User: How can a small helical binder grip a surface that mixes greasy side chains with charged and polar ones? The target is a GIY-YIG domain-containing protein from Flavobacteriaceae, and the binder has 68 residues.

Target: MITTIDKEITKQLDLIKAFTNELHFEQICQFDLNENLENIPWNILMHPGLYLIEVRNKQNFTFFEEWVNDFKFRWENENYFKKFTPNFKLKRIKAHNKLEEWIPLYIGKSKNIKSRLHGHIYKELNKTTFAMKLLARENMKQETFRISVINLELTNYDAIIPVIENQLRNRINPLIGKQ

Starting binder: SDAEEISREAVARLEAYYRAIRRLMRRSRNATGRERRRLQRIIARLLTQAFQLLFEFLERAIRAQRRR

Folding the sequences together gives this model.
């Protein structure tokens, strides 16, 4: 009987994984912190779901290790390394073997993606709200970011959402997160 | 035994969910836009219901083992 239940759990996890493999982030916009915040179409982000923030490799780096060492140094500078911000995860760094044009930075979920993304961009460093706090990072003003989303109702799917979110993170390997 | 009967009942009911989910996932792979999102919402609902049903059977099995 316990063996039977264990087999069914495995089947369900495999089905959730297969379902998640067919979920694709849809690109919404790109924005620069110093100039192009108006590119963010807030009106179409007022929905629940998952979001992906990526950062563009603008530099002449050839190898991922070169890029990430530079970006991590600036992100985790003592002025910006705070308790209520996501920080780099070694296992996610190690999962990347090529330097792509767009590098996955953060994955999250929200009942209102607009509200959550607004916090990630505009929240001040000294606030206890957990967020990337991008505008507060003076050494990131030249960076370009990309927002992508999956529109998915979260409330009715509470039992499976953590599995979906973990599967997406393990596939995409966003570089920063909660520790 | 009661636990074995619960297990057989669970498998039969859960397999119906799995067949429906697999069928819908095949349709979803061939759909685009609004239709794809609609199918994905249905699949997510069925996955959630199957997960809840499995927990219900687990709880019943635990209770059946504890009663004397």
């Amino acid at each position: 009987m316990i063996t039977t239940i264990d087999k069914e759990i495995t089947k369900q996890l495999d089905l959730i994984k297969a379902f998640t493999n067919e979920l694709h982030f849809e690109q919404i916009c790109q924005f620069d912190l110093n100039e192009n915040l108006e590119n963010i179409p807030w009106n179409i982000l007022m929905h629940p779901g998952l979001y992906l923030i990526e950062v563009r490799n603008k530099q002449n780096f050839t190898f991922f290790e070169e890029w990430v060492n530079d970006f991590k140094f600036r992100w985790e500078n003592e002025n910006y390394f705070k308790k209520f911000t996501p920080n780099f995860k070694l296992k996610r760094i190690k999962a990347h073997n090529k330097l792509e044009e767009w590098i996955p930075l953060y994955i999250g979920k929200s009942k209102n993606i607009k509200s959550r993304l607004h916090g990630h961009i505009y929240k001040e460093l000294n606030k206890t709200t957990f967020a990337m706090k991008l505008l507060a990072r003076e050494n990131m003003k030249q960076e370009t970011f990309r927002i992508s989303v999956i529109n998915l109702e979260l409330t009715n799917y509470d039992a499976i959402i953590p599995v979906i979110e973990n599967q997406l993170r393990n596939r995409i390997n966003p570089l920063i997160g909660k520790q | 035994s009661d636990a074995e009967e619960i297990s057989r009942e669970a498998v039969a009911r859960l397999e119906a969910y799995y067949r429906a989910i697999r069928r819908l996932m095949r349709r979803s792979r061939n759909a685009t836009g609004r239709e794809r999102r609609r199918l994905q919402r249905i699949i997510a609902r069925l996955l959630t219901q199957a997960f809840q049903l499995l927990f219900e059977f687990l709880e019943r099995a635990i209770r059946a083992q504890r009663r004397r």

Advisor: It has to cover the greasy parts without leaving buried polar groups unpaired. Its two helices lie against a target helix bearing L15, I16 and F19 alongside E8, K11, Q12 and E22. All structures and binding outcomes here come from computation, not measurement.

User: The starting binder is our template, the design to beat. Its F51 touches target A159 and makes a backbone hydrogen bond to Q12. True or false: F51L is predicted to outperform it.

Advisor: False, the two tie. Leucine keeps both interactions and also rests against Q12, so an aromatic ring seems unnecessary.

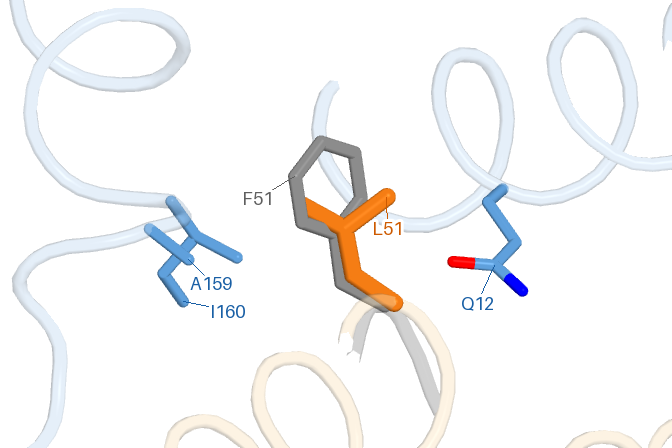
F51L near target Q12, A159 and I160, with the old side chain gray, the new one orange and target residues blue. The close-ups each come from a single predicted structure, whose polar contacts are dashed; the text goes by what most predictions agree on, which may be fewer bonds.

User: Binder R36 forms a salt bridge with target E22. Does R36H reduce predicted affinity?

Advisor: Yes, sharply. Histidine only grazes E22. Shorter and mostly uncharged, it probably cannot replace arginine's ion pair.

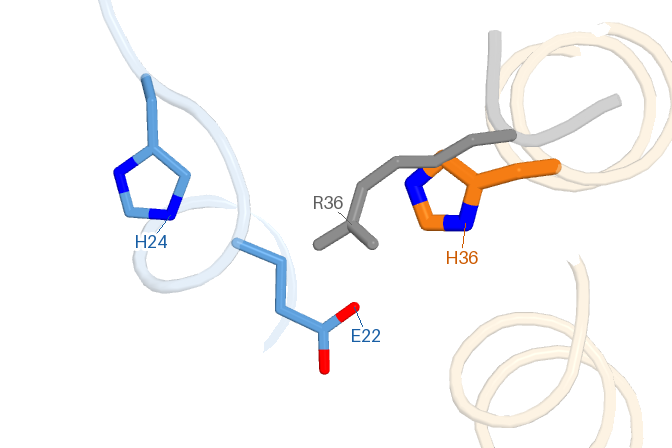
R36H with target E22 and H24.

User: Binder E15 pairs with target K11 but lies near like-charged E8. Q40 touches target F19 and L23 and hydrogen-bonds to E22's backbone. How would you classify E15R+Q40L+F51L?

Advisor: Affinity-reducing, in the prediction. R15 finds no lasting partner and L40 keeps only F19, although binder R29 gains a salt bridge to E22. Since F51L alone is neutral, suspicion falls on the other two substitutions, which this variant cannot separate.

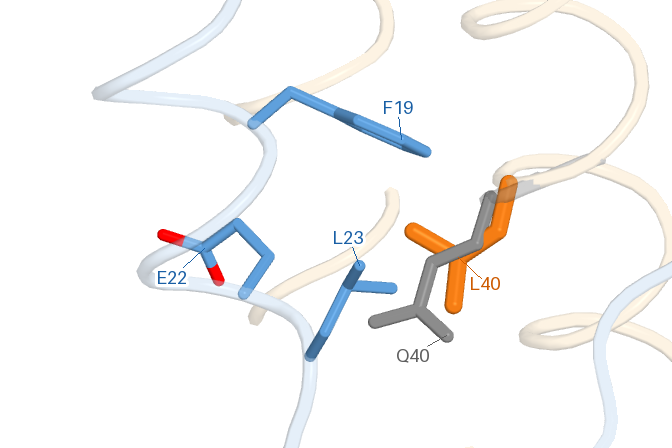
Q40L with target F19, E22 and L23.

User: Binder L54 sits against target I5, E8, I9 and Q12. If we make L54I, do we lose predicted affinity?

Advisor: No, it is kept. Isoleucine lets go of I5 but retains the rest, suggesting that a similarly sized hydrophobic group suffices.

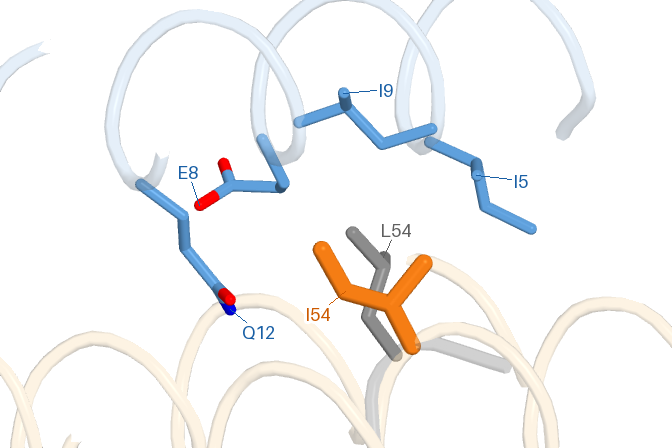
L54I with target I5, E8, I9 and Q12.

User: Back to R36, the partner of target E22. True or false: R36E should outperform the template.

Advisor: False, it is predicted to underperform. Glutamate makes no stable contact, and binder Q40 loses its bond to E22's backbone. An acid is an unlikely partner for another acid.

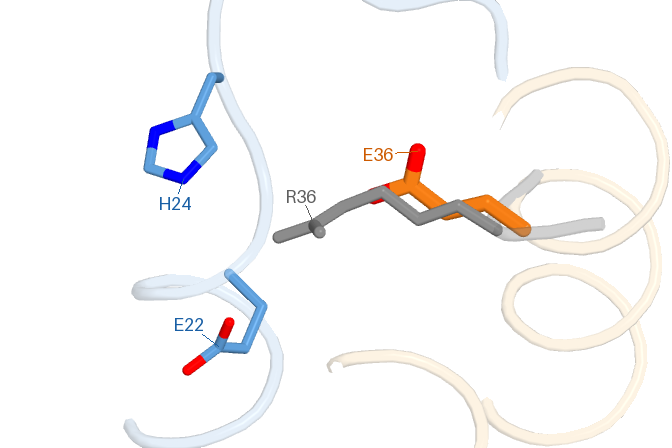
R36E with target E22 and H24.

User: Does R36N, a neutral amide in place of that salt-bridging arginine, reduce modelled affinity?

Advisor: Yes, it falls steeply, with asparagine out of steady contact. All three replacements lose, so the likely common cause is the absence of arginine's reach and positive charge. The contacts don't explain why glutamate suffers least.

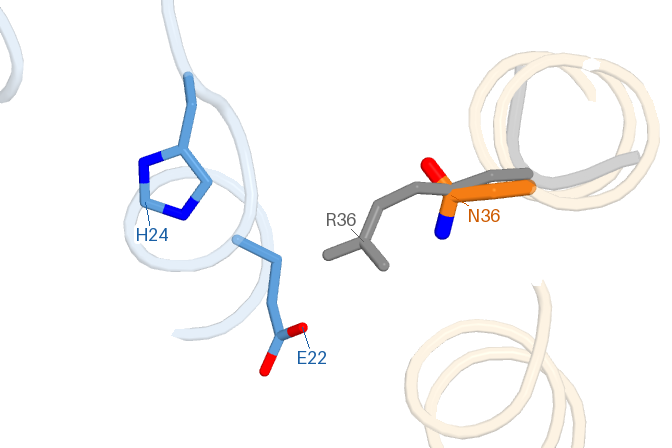
R36N with target E22 and H24.

User: Binder T48 leans on target Y157. Is T48D expected to be affinity-enhancing, affinity-reducing or neutral?

Advisor: Affinity-enhancing. Aspartate touches target L154 and T155 and hydrogen-bonds to both the backbone and side chains of T155 and N156. Binder contacts with Y157 disappear, while F51 gains N156 and I160. A short carboxylate is a good acceptor for a loop's hydrogen-bond donors, which probably explains the gain. This variant becomes the template.

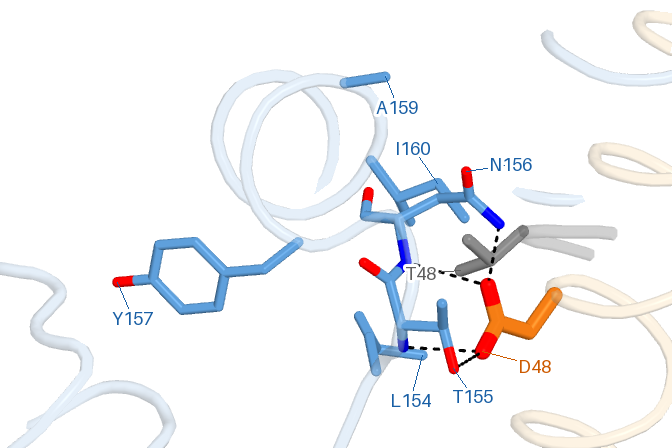
T48D with target L154, T155, N156, Y157, A159 and I160.

User: Binder S28 and R41 have no steady partners in this template, and L58 touches target I5. If we make S28F+R41H+L58A, do we lose predicted affinity?

Advisor: No, we gain it. F28 lies against target F19, E22 and L23, H41 stays unengaged, and A58 still reaches I5. Binder Q40 switches its hydrogen bond from E22's backbone to N151's. The ring plausibly helps by covering hydrophobic surface, but no substitution is isolated. All three join D48 in the template.

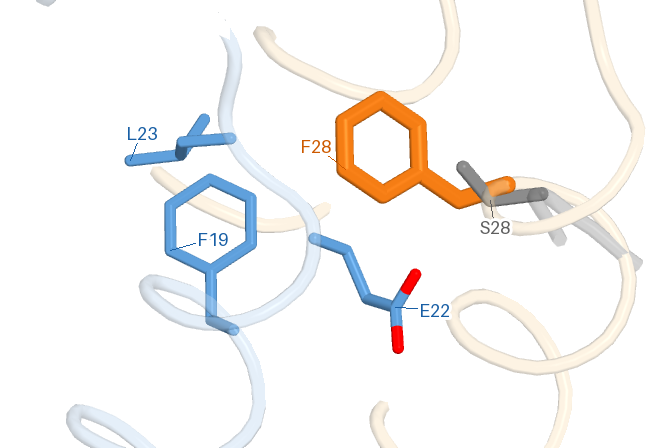
S28F with target F19, E22 and L23.

User: Binder L14 touches target E8, F28 covers the F19 patch, and D48 bonds to T155 and N156. True or false: L14R+F28R+D48H is predicted to beat the template.

Advisor: False, it falls behind. R14 gains a salt bridge to E8, and R28 bonds to F19's backbone but loses L23. H48 turns to target Y157 and A159, abandoning aspartate's hydrogen bonds. That loss may outweigh the new pairings, though any of the three could contribute.

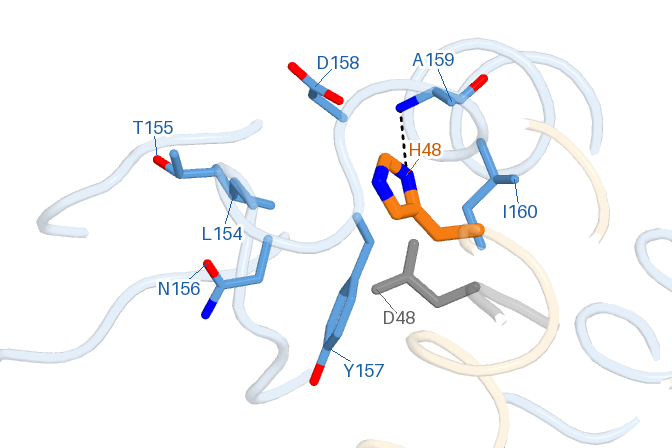
D48H with target L154, T155, N156, Y157, D158, A159 and I160.

User: Binder A3 grazes target M1. Y18 hydrogen-bonds to target E8 and Q12 and lies along K11 and L15, while L54 touches E8, I9 and Q12. Does A3L+Y18W+L54I reduce computed affinity?

Advisor: Yes, it seems to. L3 and I54 contact what their predecessors did. W18 keeps the E8 bond but loses the one to Q12, and so do the backbones of binder A50 and F51. With L54I neutral earlier, the bulkier tryptophan is a reasonable but unproven suspect.

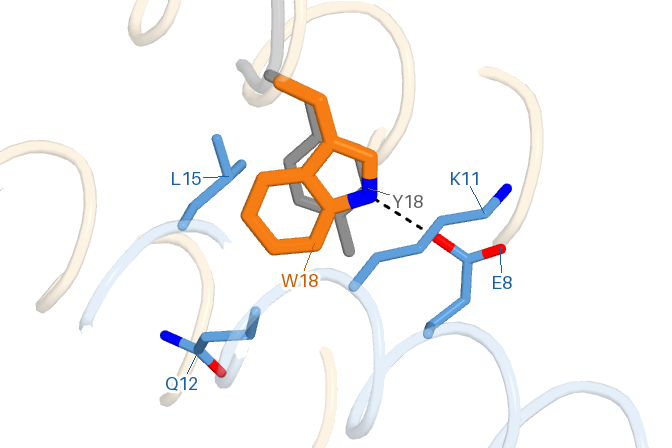
Y18W with target E8, K11, Q12 and L15.

User: Binder S7 brushes target M1 and T4, E15 pairs with K11, and Y18 bonds to E8 and Q12. How does the prediction classify S7M+E15Y+Y18R?

Advisor: Neutral, so the template stays. M7 meets target M1 and I5, and Y15 has no lasting contact. R18 forms a salt bridge with E8 and keeps the Q12 bond, but approaches like-charged K11. Gains and losses may cancel. The backbone bonds from binder A50 and F51 vanish here too, so losing them need not be costly.

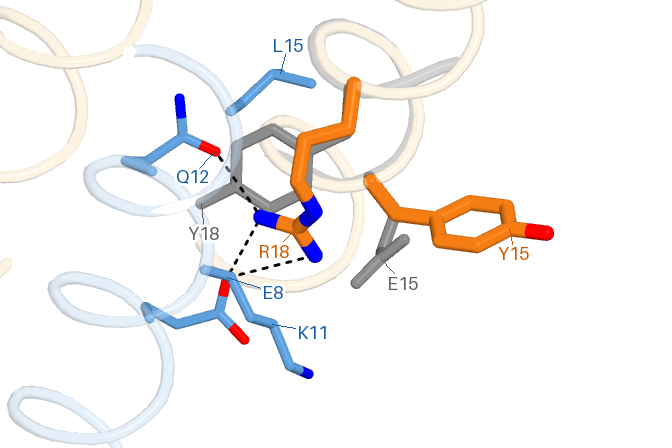
Y18R and E15Y with target E8, K11, Q12 and L15.

User: Binder Y18 bonds to target E8 and Q12, D48 holds the T155 loop, and L54 touches E8, I9 and Q12. If we make Y18M+D48F+L54S, do we lose predicted affinity?

Advisor: Yes, it falls. M18 keeps the packing without the hydrogen bonds. F48 touches target N156, Y157 and A159, but its ring cannot replace aspartate's bonds. S54 bonds to Q12 and packs only against I9. Each gives something up, so blame cannot be assigned.

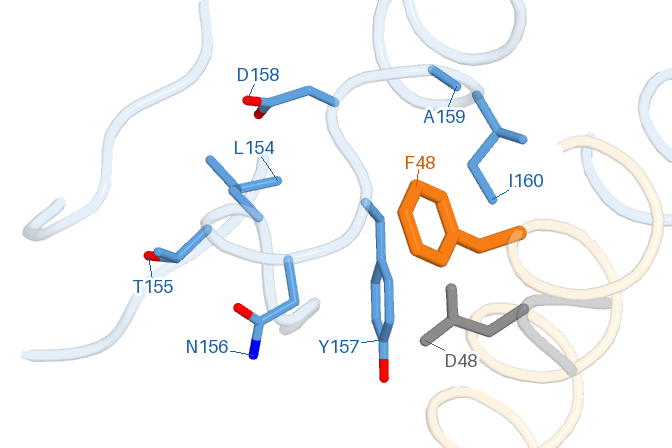
D48F with target L154, T155, N156, Y157, D158, A159 and I160.

User: Binder F28 touches target F19, E22 and L23, R37 skims E26, and A58 meets I5. True or false: F28Y+R37L+A58I should outperform the template.

Advisor: False, they are predicted to tie. Y28 retains F19 and E22 but not L23, L37 is unengaged, and I58 still meets I5. Position 28 appears to accept either ring, and extra bulk at 58 brings no evident benefit.

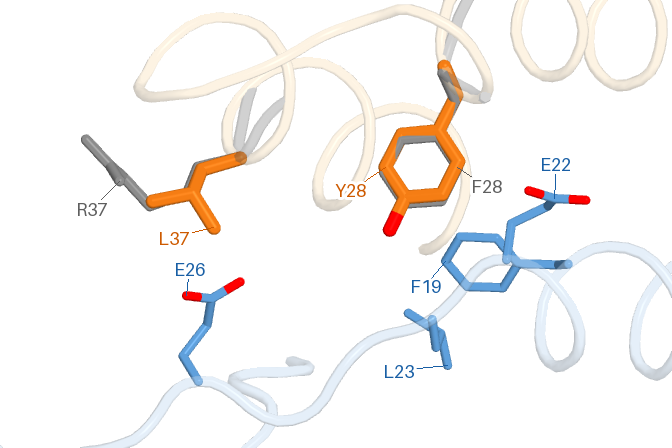
F28Y and R37L with target F19, E22, L23 and E26.

User: In this template, binder F51 touches target N156, A159 and I160. Does F51L reduce predicted affinity here?

Advisor: No, it seems steady. Leucine loses A159 but keeps the others and the backbone bond to Q12, again suggesting that hydrophobic bulk is enough.

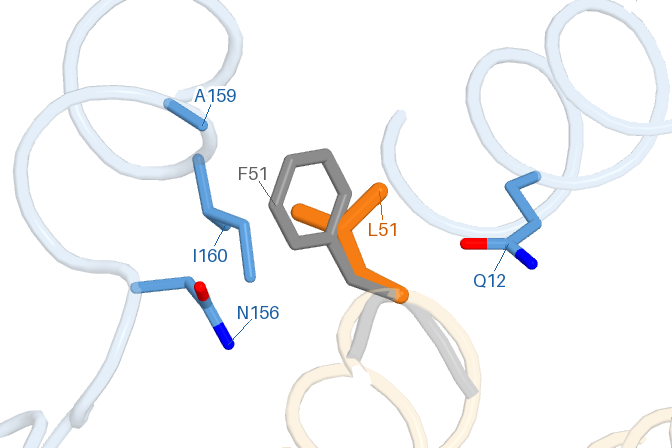
F51L with target Q12, N156, A159 and I160.

User: Binder S7 makes only glancing contact with target M1 and T4. How would you classify S7E?

Advisor: Neutral, as modelled. Glutamate settles against both and hydrogen-bonds to T4. At the interface's edge, that bond may do little more than replace one to water.

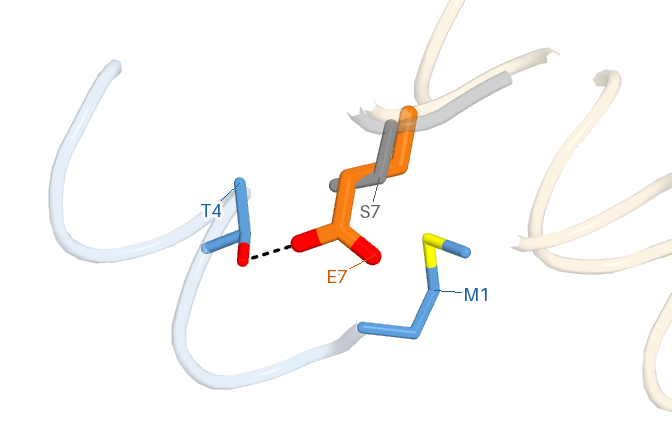
S7E with target M1 and T4.

User: Binder M25 touches target A18 and F19, I43 touches F19, and L54 meets E8, I9 and Q12. If we make M25F+I43F+L54H, do we lose predicted affinity?

Advisor: Yes, a great deal. F25 trades F19 for E22, F43 stays on F19, and H54 adds I5 and a bond to Q12. Elsewhere, binder A44 loses F19, F28 loses L23, and Y18 loses its Q12 bond. The added rings may crowd the interface, or histidine may suit its hydrophobic neighbors poorly. These causes cannot be separated.

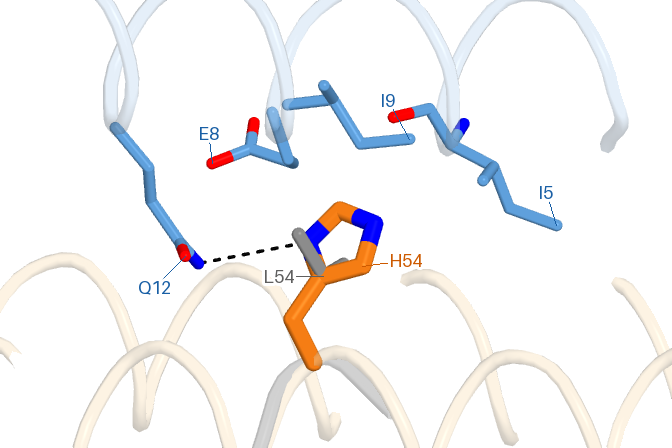
M25F+I43F+L54H is represented by a close-up of L54H with target I5, E8, I9 and Q12.

User: Which design comes out best overall?

Advisor: The one carrying S28F+R41H+T48D+L58A, which is predicted to bind better than the starting binder, with a confidently modelled interface.

Final binder: SDAEEISREAVARLEAYYRAIRRLMRRFRNATGRERRRLQHIIARLLDQAFQLLFEFAERAIRAQRRR

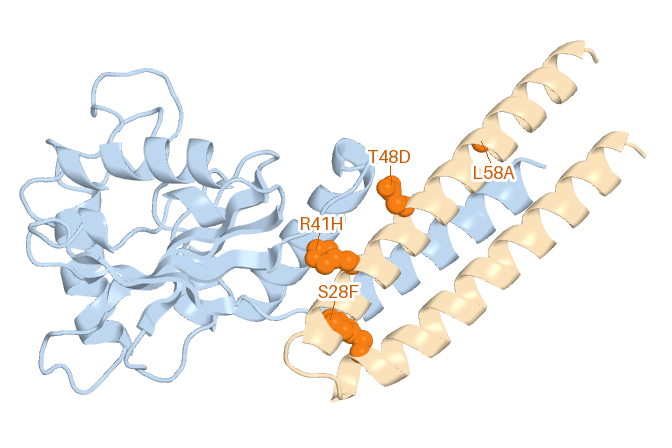
The final complex, with the target pale blue, the binder pale orange and side chains that differ from the start as orange spheres.

User: What does this target want from a binder?

Advisor: The predictions most clearly favor aspartate at binder position 48, bonding to target T155 and N156, and arginine at 36, facing E22. That arginine forms a salt bridge in the starting design, while in the final one it bonds to E22's backbone and binder R29 supplies the bridge.

Binder I21, M25, I43, A44 and L47 cover the target's hydrophobic L15, I16 and F19. An aromatic ring at 28 appears to extend that cover, and position 18 seems to suit a side chain bonding to both E8 and Q12, though both inferences rest on combined substitutions. Position 51 accepts phenylalanine or leucine, 54 accepts leucine or isoleucine, and 7 and 58 look permissive.

The predictions disfavor histidine, asparagine or glutamate at 36. More tentatively, they argue against rings at 48, polar residues at 54 and added bulk at 25 and 43 together.